Designing a minibinder for a MutT/nudix-family hydrolase

The target is a MutT/nudix-family hydrolase from Burkholderiales.

Target sequence: MEPQPHPSTPVRRSMRLVLLNGRDELLLMKVALPDRTFWCTIGGGMDAGETPQQAARRELREETGLTDRDVVWGPPVWYGEHRLQRDGVLTLHQETFLLVRTVCTDVSTDRMTEQERQVVKSFKWWSLAALKKTREFVVPPSLVRHLEPLLAGAIPSHTLQIDLGNERRPA

Starting binder sequence: MSSPGSEAARAARERIQKRITKRAKEGLEAGLLTEREFMNYMVLSFFFMRDEELLEALEKDLERILRERAAQ

Modelled complex:
């Protein structure tokens, strides 16, 4: 019996926070890059040696100043992947979106990293109605579609795979 | 404060991000990228800001696309 080789694709993981306040508004951060701005969920990549919970707590504190005592941690609700293909080699980035609730409305940027501080311009609590009306870029493009049932109380029994918009048009 | 990584590693990641931004903007202006593609590169460069391997992969992917489309 021959062992079968199992090549593994390099994988990197991020934790994103679907952070909701008592009015069911979602916290997004505005990122301004040269010539373009967009709104995205808070969160980011896991550091080496972190568990998903450790990464989520760290990102929460860095980007909002909130700690475990300020929030109720919920389940992962959404999952998506970014796939990059170069020279025939696939690199996989996995994003997990965690449901998080808070009664707090004030956030602090005092602990934000210098790199983020250069491009993150503001934070805003967005109602579902505002998200449906806005013409600003909000990522992922599927955010409203998946947020709406969540706010109606339909928390998935398992994490839903969502489209992050990471594929370009086919040639 | 940033995670316990070195300041040199952070500076290296920032340089890659700046190159991606510059090249993606040039691609958009030259008609080699659509506006959606340009925005995707900007979003991914921010999402990958703490992962040098992913930033390098993104840069190489961008350069590949620009090269292929400029040859057409």
């Amino acid at each position: 019996m021959e062992p079968q080789p199992h090549p593994s694709t390099p994988v990197r993981r991020s934790m994103r926070l679907v952070l909701l306040n008592g009015r069911d508004e979602l916290l997004l951060m505005k990122v301004a890059l040269p010539d373009r701005t967009f709104w995205c969920t808070i969160g980011g990549g896991m550091d080496a040696g972190e568990t998903p919970q450790q990464a989520a707590r760290r990102e929460l504190r860095e980007e909002t100043g909130l700690t475990d005592r300020d929030v109720v941690w919920g389940p992962p609700v959404w999952y998506g992947e970014h796939r990059l293909q170069r020279d025939g080699v696939l690199t996989l980035h996995q994003e997990t979106f965690l449901l998080v609730r808070t009664v707090c409305t004030d956030v602090s940027t005092d602990r934000m990293t210098e790199q983020e501080r250069q491009v993150v311009k503001s934070f805003k609590w967005w109602s579902l109605a505002a998200l449906k009306k806005t013409r600003e870029f909000v990522v992922p493009p599927s955010l409203v579609r998946h947020l709406e049932p969540l706010l109606a109380g339909a928390i998935p029994s398992h994490t839903l795979q969502i489209d992050l918009g990471n594929e370009r048009r086919p040639a | 404060m940033s995670s316990p990584g070195s300041e040199a590693a952070r500076a290296a990641r920032e340089r890659i991000q700046k190159r991606i931004t510059k090249r993606a903007k040039e691609g958009l202006e030259a008609g080699l990228l659509t506006e959606r593609e340009f925005m995707n590169y900007m979003v991914l460069s921010f999402f990958f800001m703490r992962d040098e391997e992913l930033l390098e992969a993104l840069e190489k992917d961008l350069e590949r696309i620009l090269r292929e489309r400029a040859a057409q």

Every structure and binding effect described here is computed rather than measured.

Problem: In round 1, what does changing E to L at position 35, in the binder's second helix, do?

Solution: It is expected to reduce affinity sharply, so the starting binder remains the working design. Binder E35 forms a salt bridge with target R36, and the variant has no reliable docked structure. Leucine cannot pair with arginine's positive charge, a likely reason for the loss.

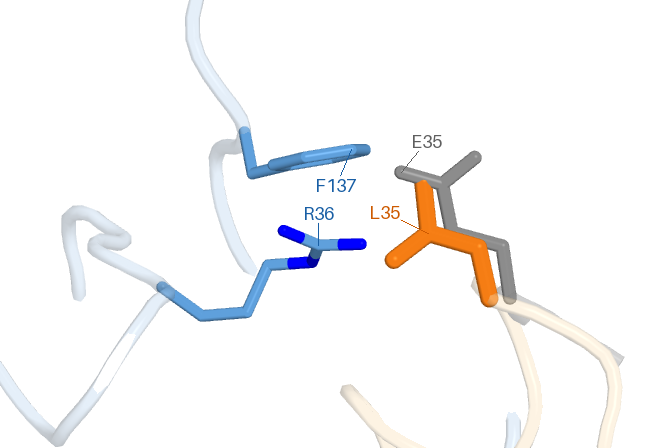
E to L at position 35, overlaid on the earlier pose near target R36 and F137, with the old side chain gray, the new one orange and target residues blue. Only one of the repeated predictions is pictured each time, with dashes for its possible hydrogen bonds; the text counts only contacts that most of the models share.

Problem: Round 2 changes F to Y at position 38, in the second helix, and M to R at position 49, in the following loop. How does the pair fare?

Solution: The predicted effect is strongly positive, and both changes enter the working design. Binder Y38 keeps phenylalanine's packing against target R36, while its added hydroxyl allows a hydrogen bond to target D35. Binder M49 rests against target Q115 and E116, whereas R49 only grazes E116. The new hydrogen bond is a tempting explanation, but the binder also shifts position, and neither change is tested alone here.

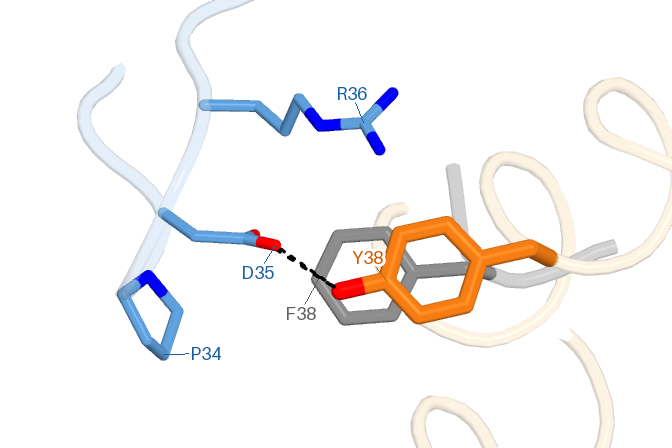
F to Y at position 38, with target P34, D35 and R36.

Problem: What happens in round 3, with L to V at position 54, A to Y at position 57 and R to Y at position 69, all in the third helix?

Solution: The calculation strongly disfavors the set, and it is dropped. In the working design, binder L54 lies against target P10, R12 and L92, A57 also meets L92, and R69 has no lasting contact. The variant cannot be placed with confidence. Valine may be too short, or tyrosine too bulky for alanine's spot.

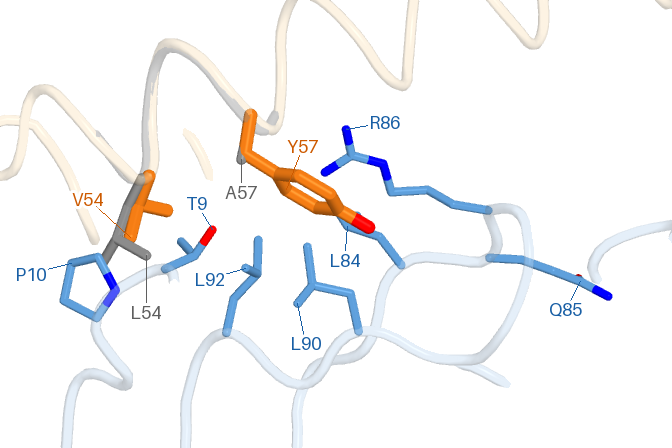
L to V at position 54 and A to Y at position 57, overlaid on the earlier pose near target P10, L84 and L92.

Problem: Round 4 tries L to Y at position 44, in the second helix. What is the result?

Solution: Affinity is expected to fall, so leucine stays. Either side chain packs against target H82, but the neighbors rearrange: binder F47 trades target H93 for V139, and binder F48 loses target R12. The larger ring may disturb nearby packing while finding no new partner itself.

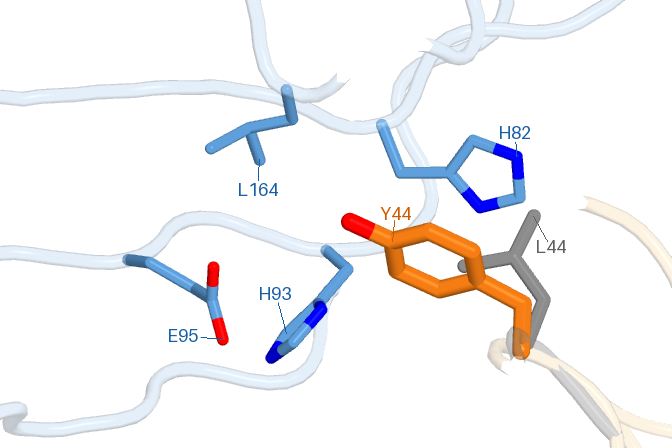
L to Y at position 44, with target H82, H93, E95 and L164.

Problem: Round 5 combines R to Y at position 36 and M to E at position 39, in the second helix, with I to V at position 65, in the third. How does this compare?

Solution: The predicted effect is negative, and the working design stands. Binder Y36 reaches target G165 and R169, where arginine has no steady partner. Binder E39 keeps methionine's contacts with target R36 and F137 and adds a salt bridge to that arginine, while V65 loses a faint touch on target R169. These local gains do not explain the result, though the binder shifts and loses contact with target P34.

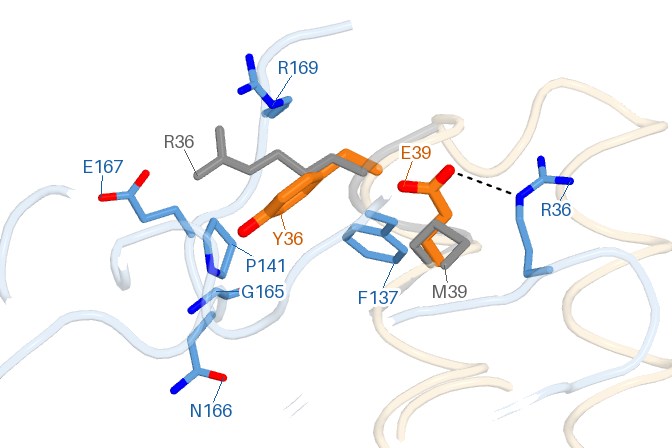
M to E at position 39 and R to Y at position 36, with target R36, F137, G165 and R169.

Problem: What comes of round 6, with Y to W at position 38, L to Y at position 44 and D to R at position 61?

Solution: A large drop in affinity is predicted, and none of the changes is kept. No dependable complex emerges. Tryptophan lacks the hydroxyl that binder Y38 can offer target D35, and Y44 is already disfavored alone. At position 61, which packs against target L84, arginine brings positive charge near several target arginines. Any of these could contribute.

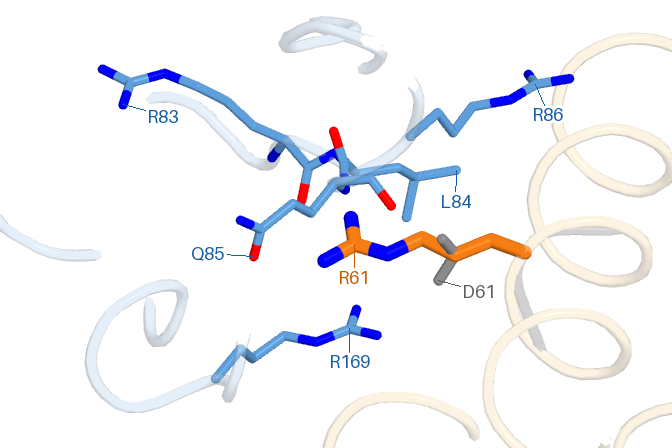
D to R at position 61, overlaid on the earlier pose near target R83, L84, R86 and R169.

Problem: In round 7, how does the binder respond to F to M at position 46 and L to I at position 58?

Solution: This pair is strongly disfavored by the calculation and is set aside. Binder F46 fits against the nonpolar target residues V31, F38 and V119, while binder L58 only brushes target L84. The variant's placement is uncertain. Losing the broad ring seems the likelier cause, although isoleucine could also unsettle the third helix.

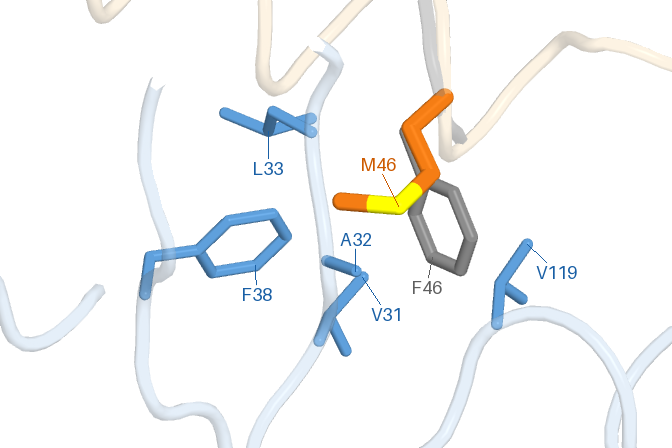
F to M at position 46, overlaid on the earlier pose near target V31, F38 and V119.

Problem: Round 8 alters the second helix with E to V at position 35, R to Y at position 36 and L to V at position 44. What follows?

Solution: The changes are expected to reduce affinity greatly and are discarded. Binder V35 gives up the salt bridge to target R36, and V44 retains only a light touch on target H82. Binder Y36 just skims target F137, and the binder shifts. As in round 1, losing the acid at position 35 may matter, and valine is also a poor helix former.

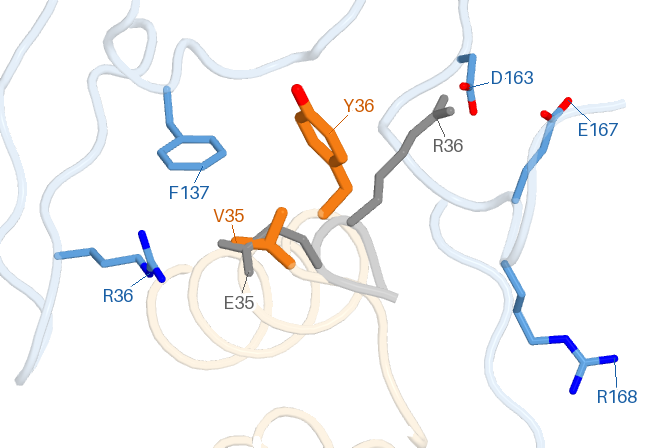
R to Y at position 36 and E to V at position 35, with target R36, F137 and R168.

Problem: What about round 9, which changes M to E at position 39, N to E at position 40 and Y to F at position 41?

Solution: The predicted effect is strongly negative, leaving the working design as it is. Before the changes, binder M39 packs against target R36 and F137, N40 grazes target G165, and Y41 has no steady partner. Afterward, no trustworthy binding arrangement is found. Adjacent acids may be costly to bury here, but that is only an inference.

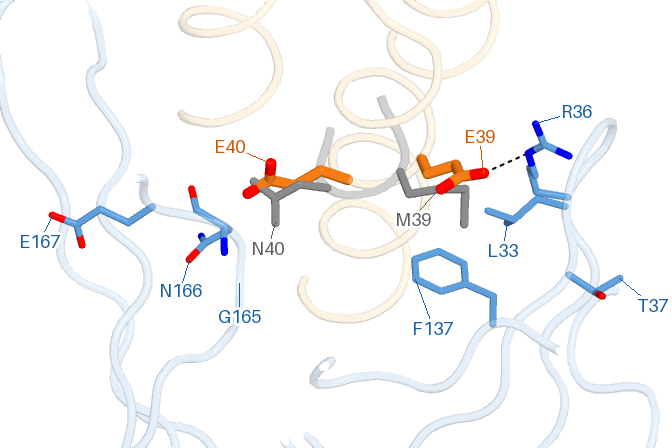
M to E at position 39 and N to E at position 40, with target R36, F137 and G165.

Problem: Round 10 makes two changes in the second helix, M to L at position 42 and F to H at position 47. How do they do?

Solution: The calculation disfavors them, so neither is retained. Binder L42 meets target L33 in place of methionine's contact with P34. Binder F47 packs against target R16, F38, H82 and H93, and its backbone hydrogen-bonds to target R12. Histidine instead hydrogen-bonds to R16 and touches target C40, which may not repay the lost packing.

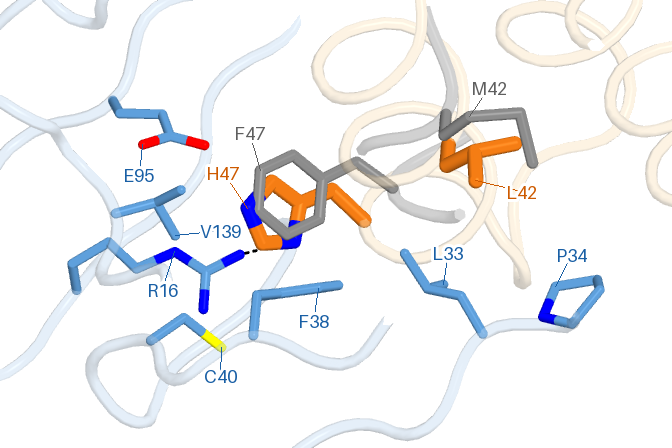
F to H at position 47 and M to L at position 42, with target R16, L33, P34 and C40.

Problem: In round 11, what is the effect of N to Y at position 40, in the second helix?

Solution: It is expected to enhance affinity, and Y40 joins the working design. Asparagine hardly reaches target G165, whereas tyrosine packs against G165, N166 and H82 and also hydrogen-bonds to H82. Nearby contacts reshuffle, but this lone change earns the credit, probably because a long ring with a polar tip spans a gap that asparagine leaves open.

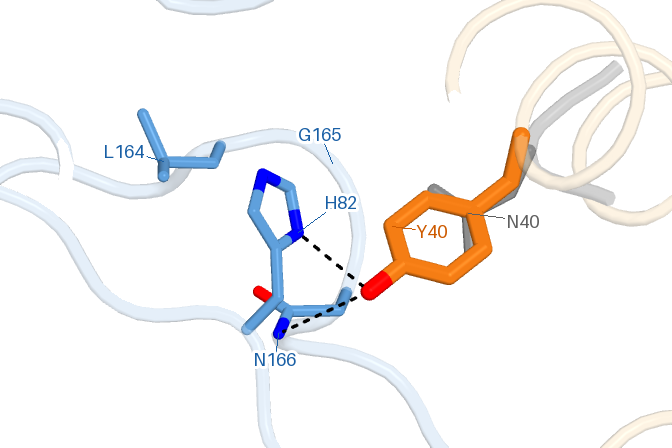
N to Y at position 40, with target H82, G165 and N166.

Problem: Round 12 brings S to P at position 2, T to R at position 21 and F to R at position 47. Where does that leave the binder?

Solution: The predicted effect is positive, and all three changes are carried forward. Position 2 stays off the interface, while R21, in the binder's first helix, gains packing against target L33. Binder R47 keeps phenylalanine's current contacts with target R16 and C40, loses V139, and hydrogen-bonds to the side chain and backbone of target T41. Those bonds may offset the like charge of R16, but the credit cannot be divided. Elsewhere, binder K25 packs against target D35, while binder Y38 loses its hydrogen bond to that residue.

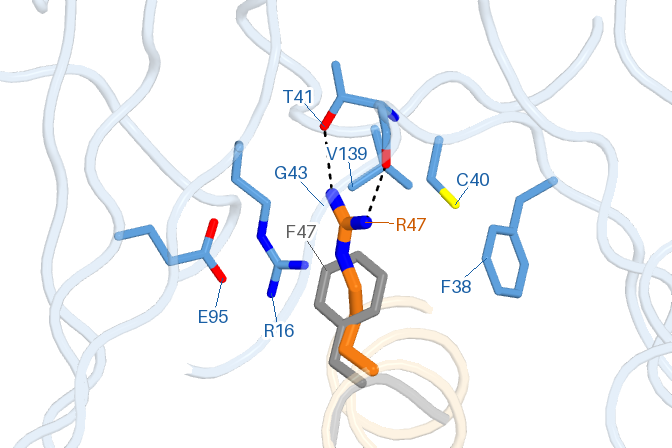
F to R at position 47, with target R16, C40, T41 and V139.

Problem: What does round 13 produce, with K to M at position 25 and A to Y at position 57?

Solution: Predicted affinity falls steeply, and the pair is rejected. The variant finds no convincing position on the target. Methionine cannot reproduce the salt bridge from binder K25 to target D35, and tyrosine may crowd target L84 and T91, against which binder A57 sits. Y57 also appears in round 3, but neither round isolates it.

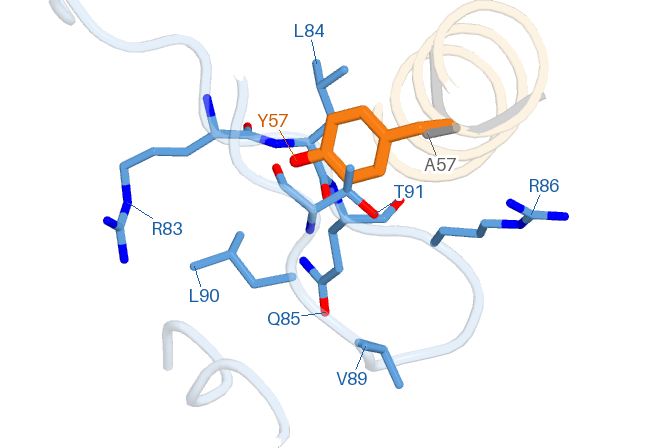
A to Y at position 57, overlaid on the earlier pose near target L84, R86 and T91.

Problem: Round 14 tests M to Q at position 42 and F to Y at position 46. What does the calculation make of them?

Solution: It disfavors the pair, and the working design is unchanged. Binder M42 packs against target L33, which glutamine only brushes, along with D35. Binder Y46 keeps target V31, F38 and V119 and gains L33, but loses M29 and V120. Both changes add polarity to a greasy surface, a plausible source of the penalty.

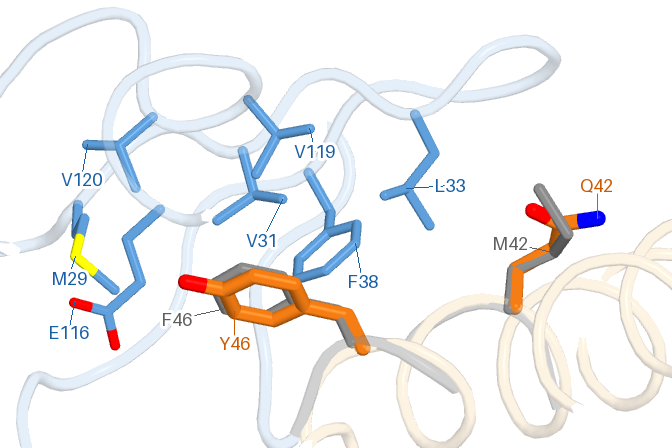
F to Y at position 46 and M to Q at position 42, with target M29, V31, L33 and V120.

Problem: In round 15, what results from E to T at position 14, K to Y at position 25 and R to E at position 47?

Solution: The set is expected to reduce affinity substantially and is not adopted. Binder T14 loses glutamate's hydrogen bond and packing with target Q115, and Y25 loses lysine's hold on target D35. Binder E47 forms a salt bridge with target R16 but gives up C40 and T41. The new charge pair apparently cannot make up for the combined losses.

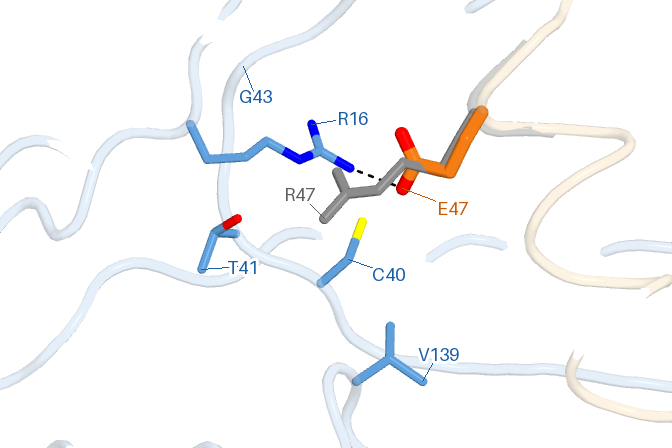
R to E at position 47, with target R16, C40 and T41.

Problem: Round 16 changes R to M at position 49, restoring the original loop residue. What happens?

Solution: The predicted effect is about neutral, and R49 stays. By this stage, binder R49 forms salt bridges with target E63 and E116, while methionine packs against target Q115 and E116. The two interactions seem to be worth about the same. This hints that Y38 matters more in round 2, although the surrounding design has since changed.

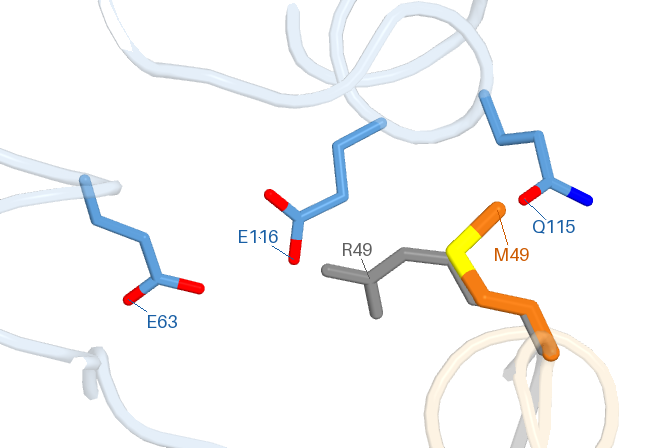
R to M at position 49, with target E63, Q115 and E116.

Problem: How does round 17 turn out, with E to R at position 35 and F to H at position 46?

Solution: The calculation strongly disfavors it, and both changes are left behind. Binder R35 has no steady contact, replacing the salt bridge to target R36 with a like charge. Binder H46, like tyrosine before it, gains target L33 but loses M29 and V120. Charge reversal and a more polar ring could each be responsible.

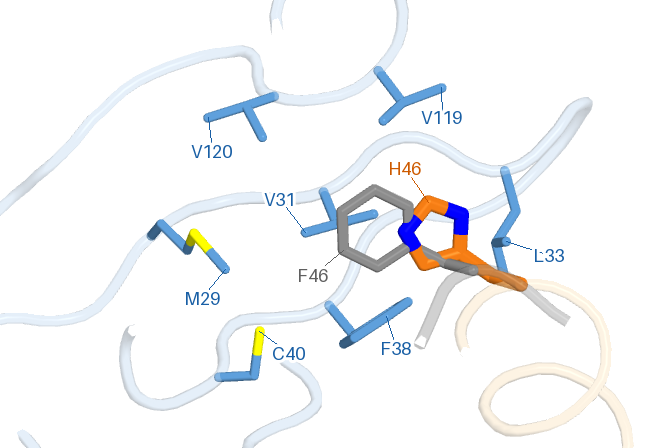
F to H at position 46, with target M29, V31, F38 and V120.

The best design overall comes from round 12 and carries the changes from rounds 2, 11 and 12. Its interface is modelled with confidence, and its predicted affinity is far better than that of the starting binder.

Final binder sequence: MPSPGSEAARAARERIQKRIRKRAKEGLEAGLLTEREYMYYMVLSFRFRRDEELLEALEKDLERILRERAAQ

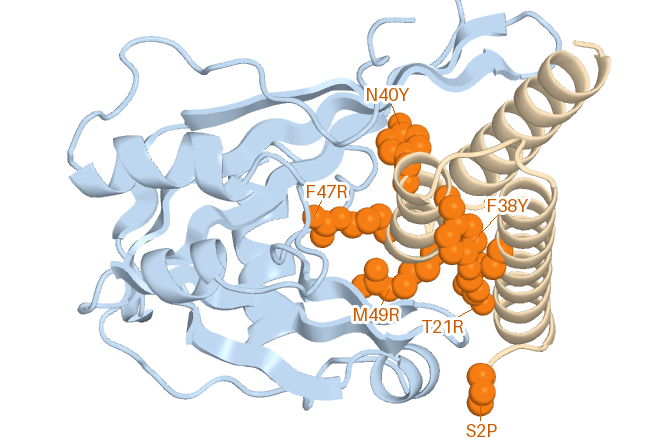
The whole final complex, with the target pale blue, the binder pale orange and side chains that differ from the start shown as orange spheres.

The predictions favor an interface centered on the binder's second helix. Single changes give the firmest guidance: an acid at position 35 for target R36, tyrosine over asparagine at 40 for target H82, G165 and N166, and leucine over tyrosine at 44. Position 49 accepts either arginine or methionine.

Combined changes point more tentatively to phenylalanine at binder position 46 for the nonpolar patch around target V31 and F38, methionines at 39 and 42, tyrosine at 38, and arginine at 47 to reach target T41. On the flanks, the favored design has K25 paired with target D35, and L54 and a small A57 against the target's strands. The calculations advise against removing the acid at 35, and suggest avoiding polar residues at 42 and 46 or bulk at 57. A new salt bridge alone does not assure better predicted affinity.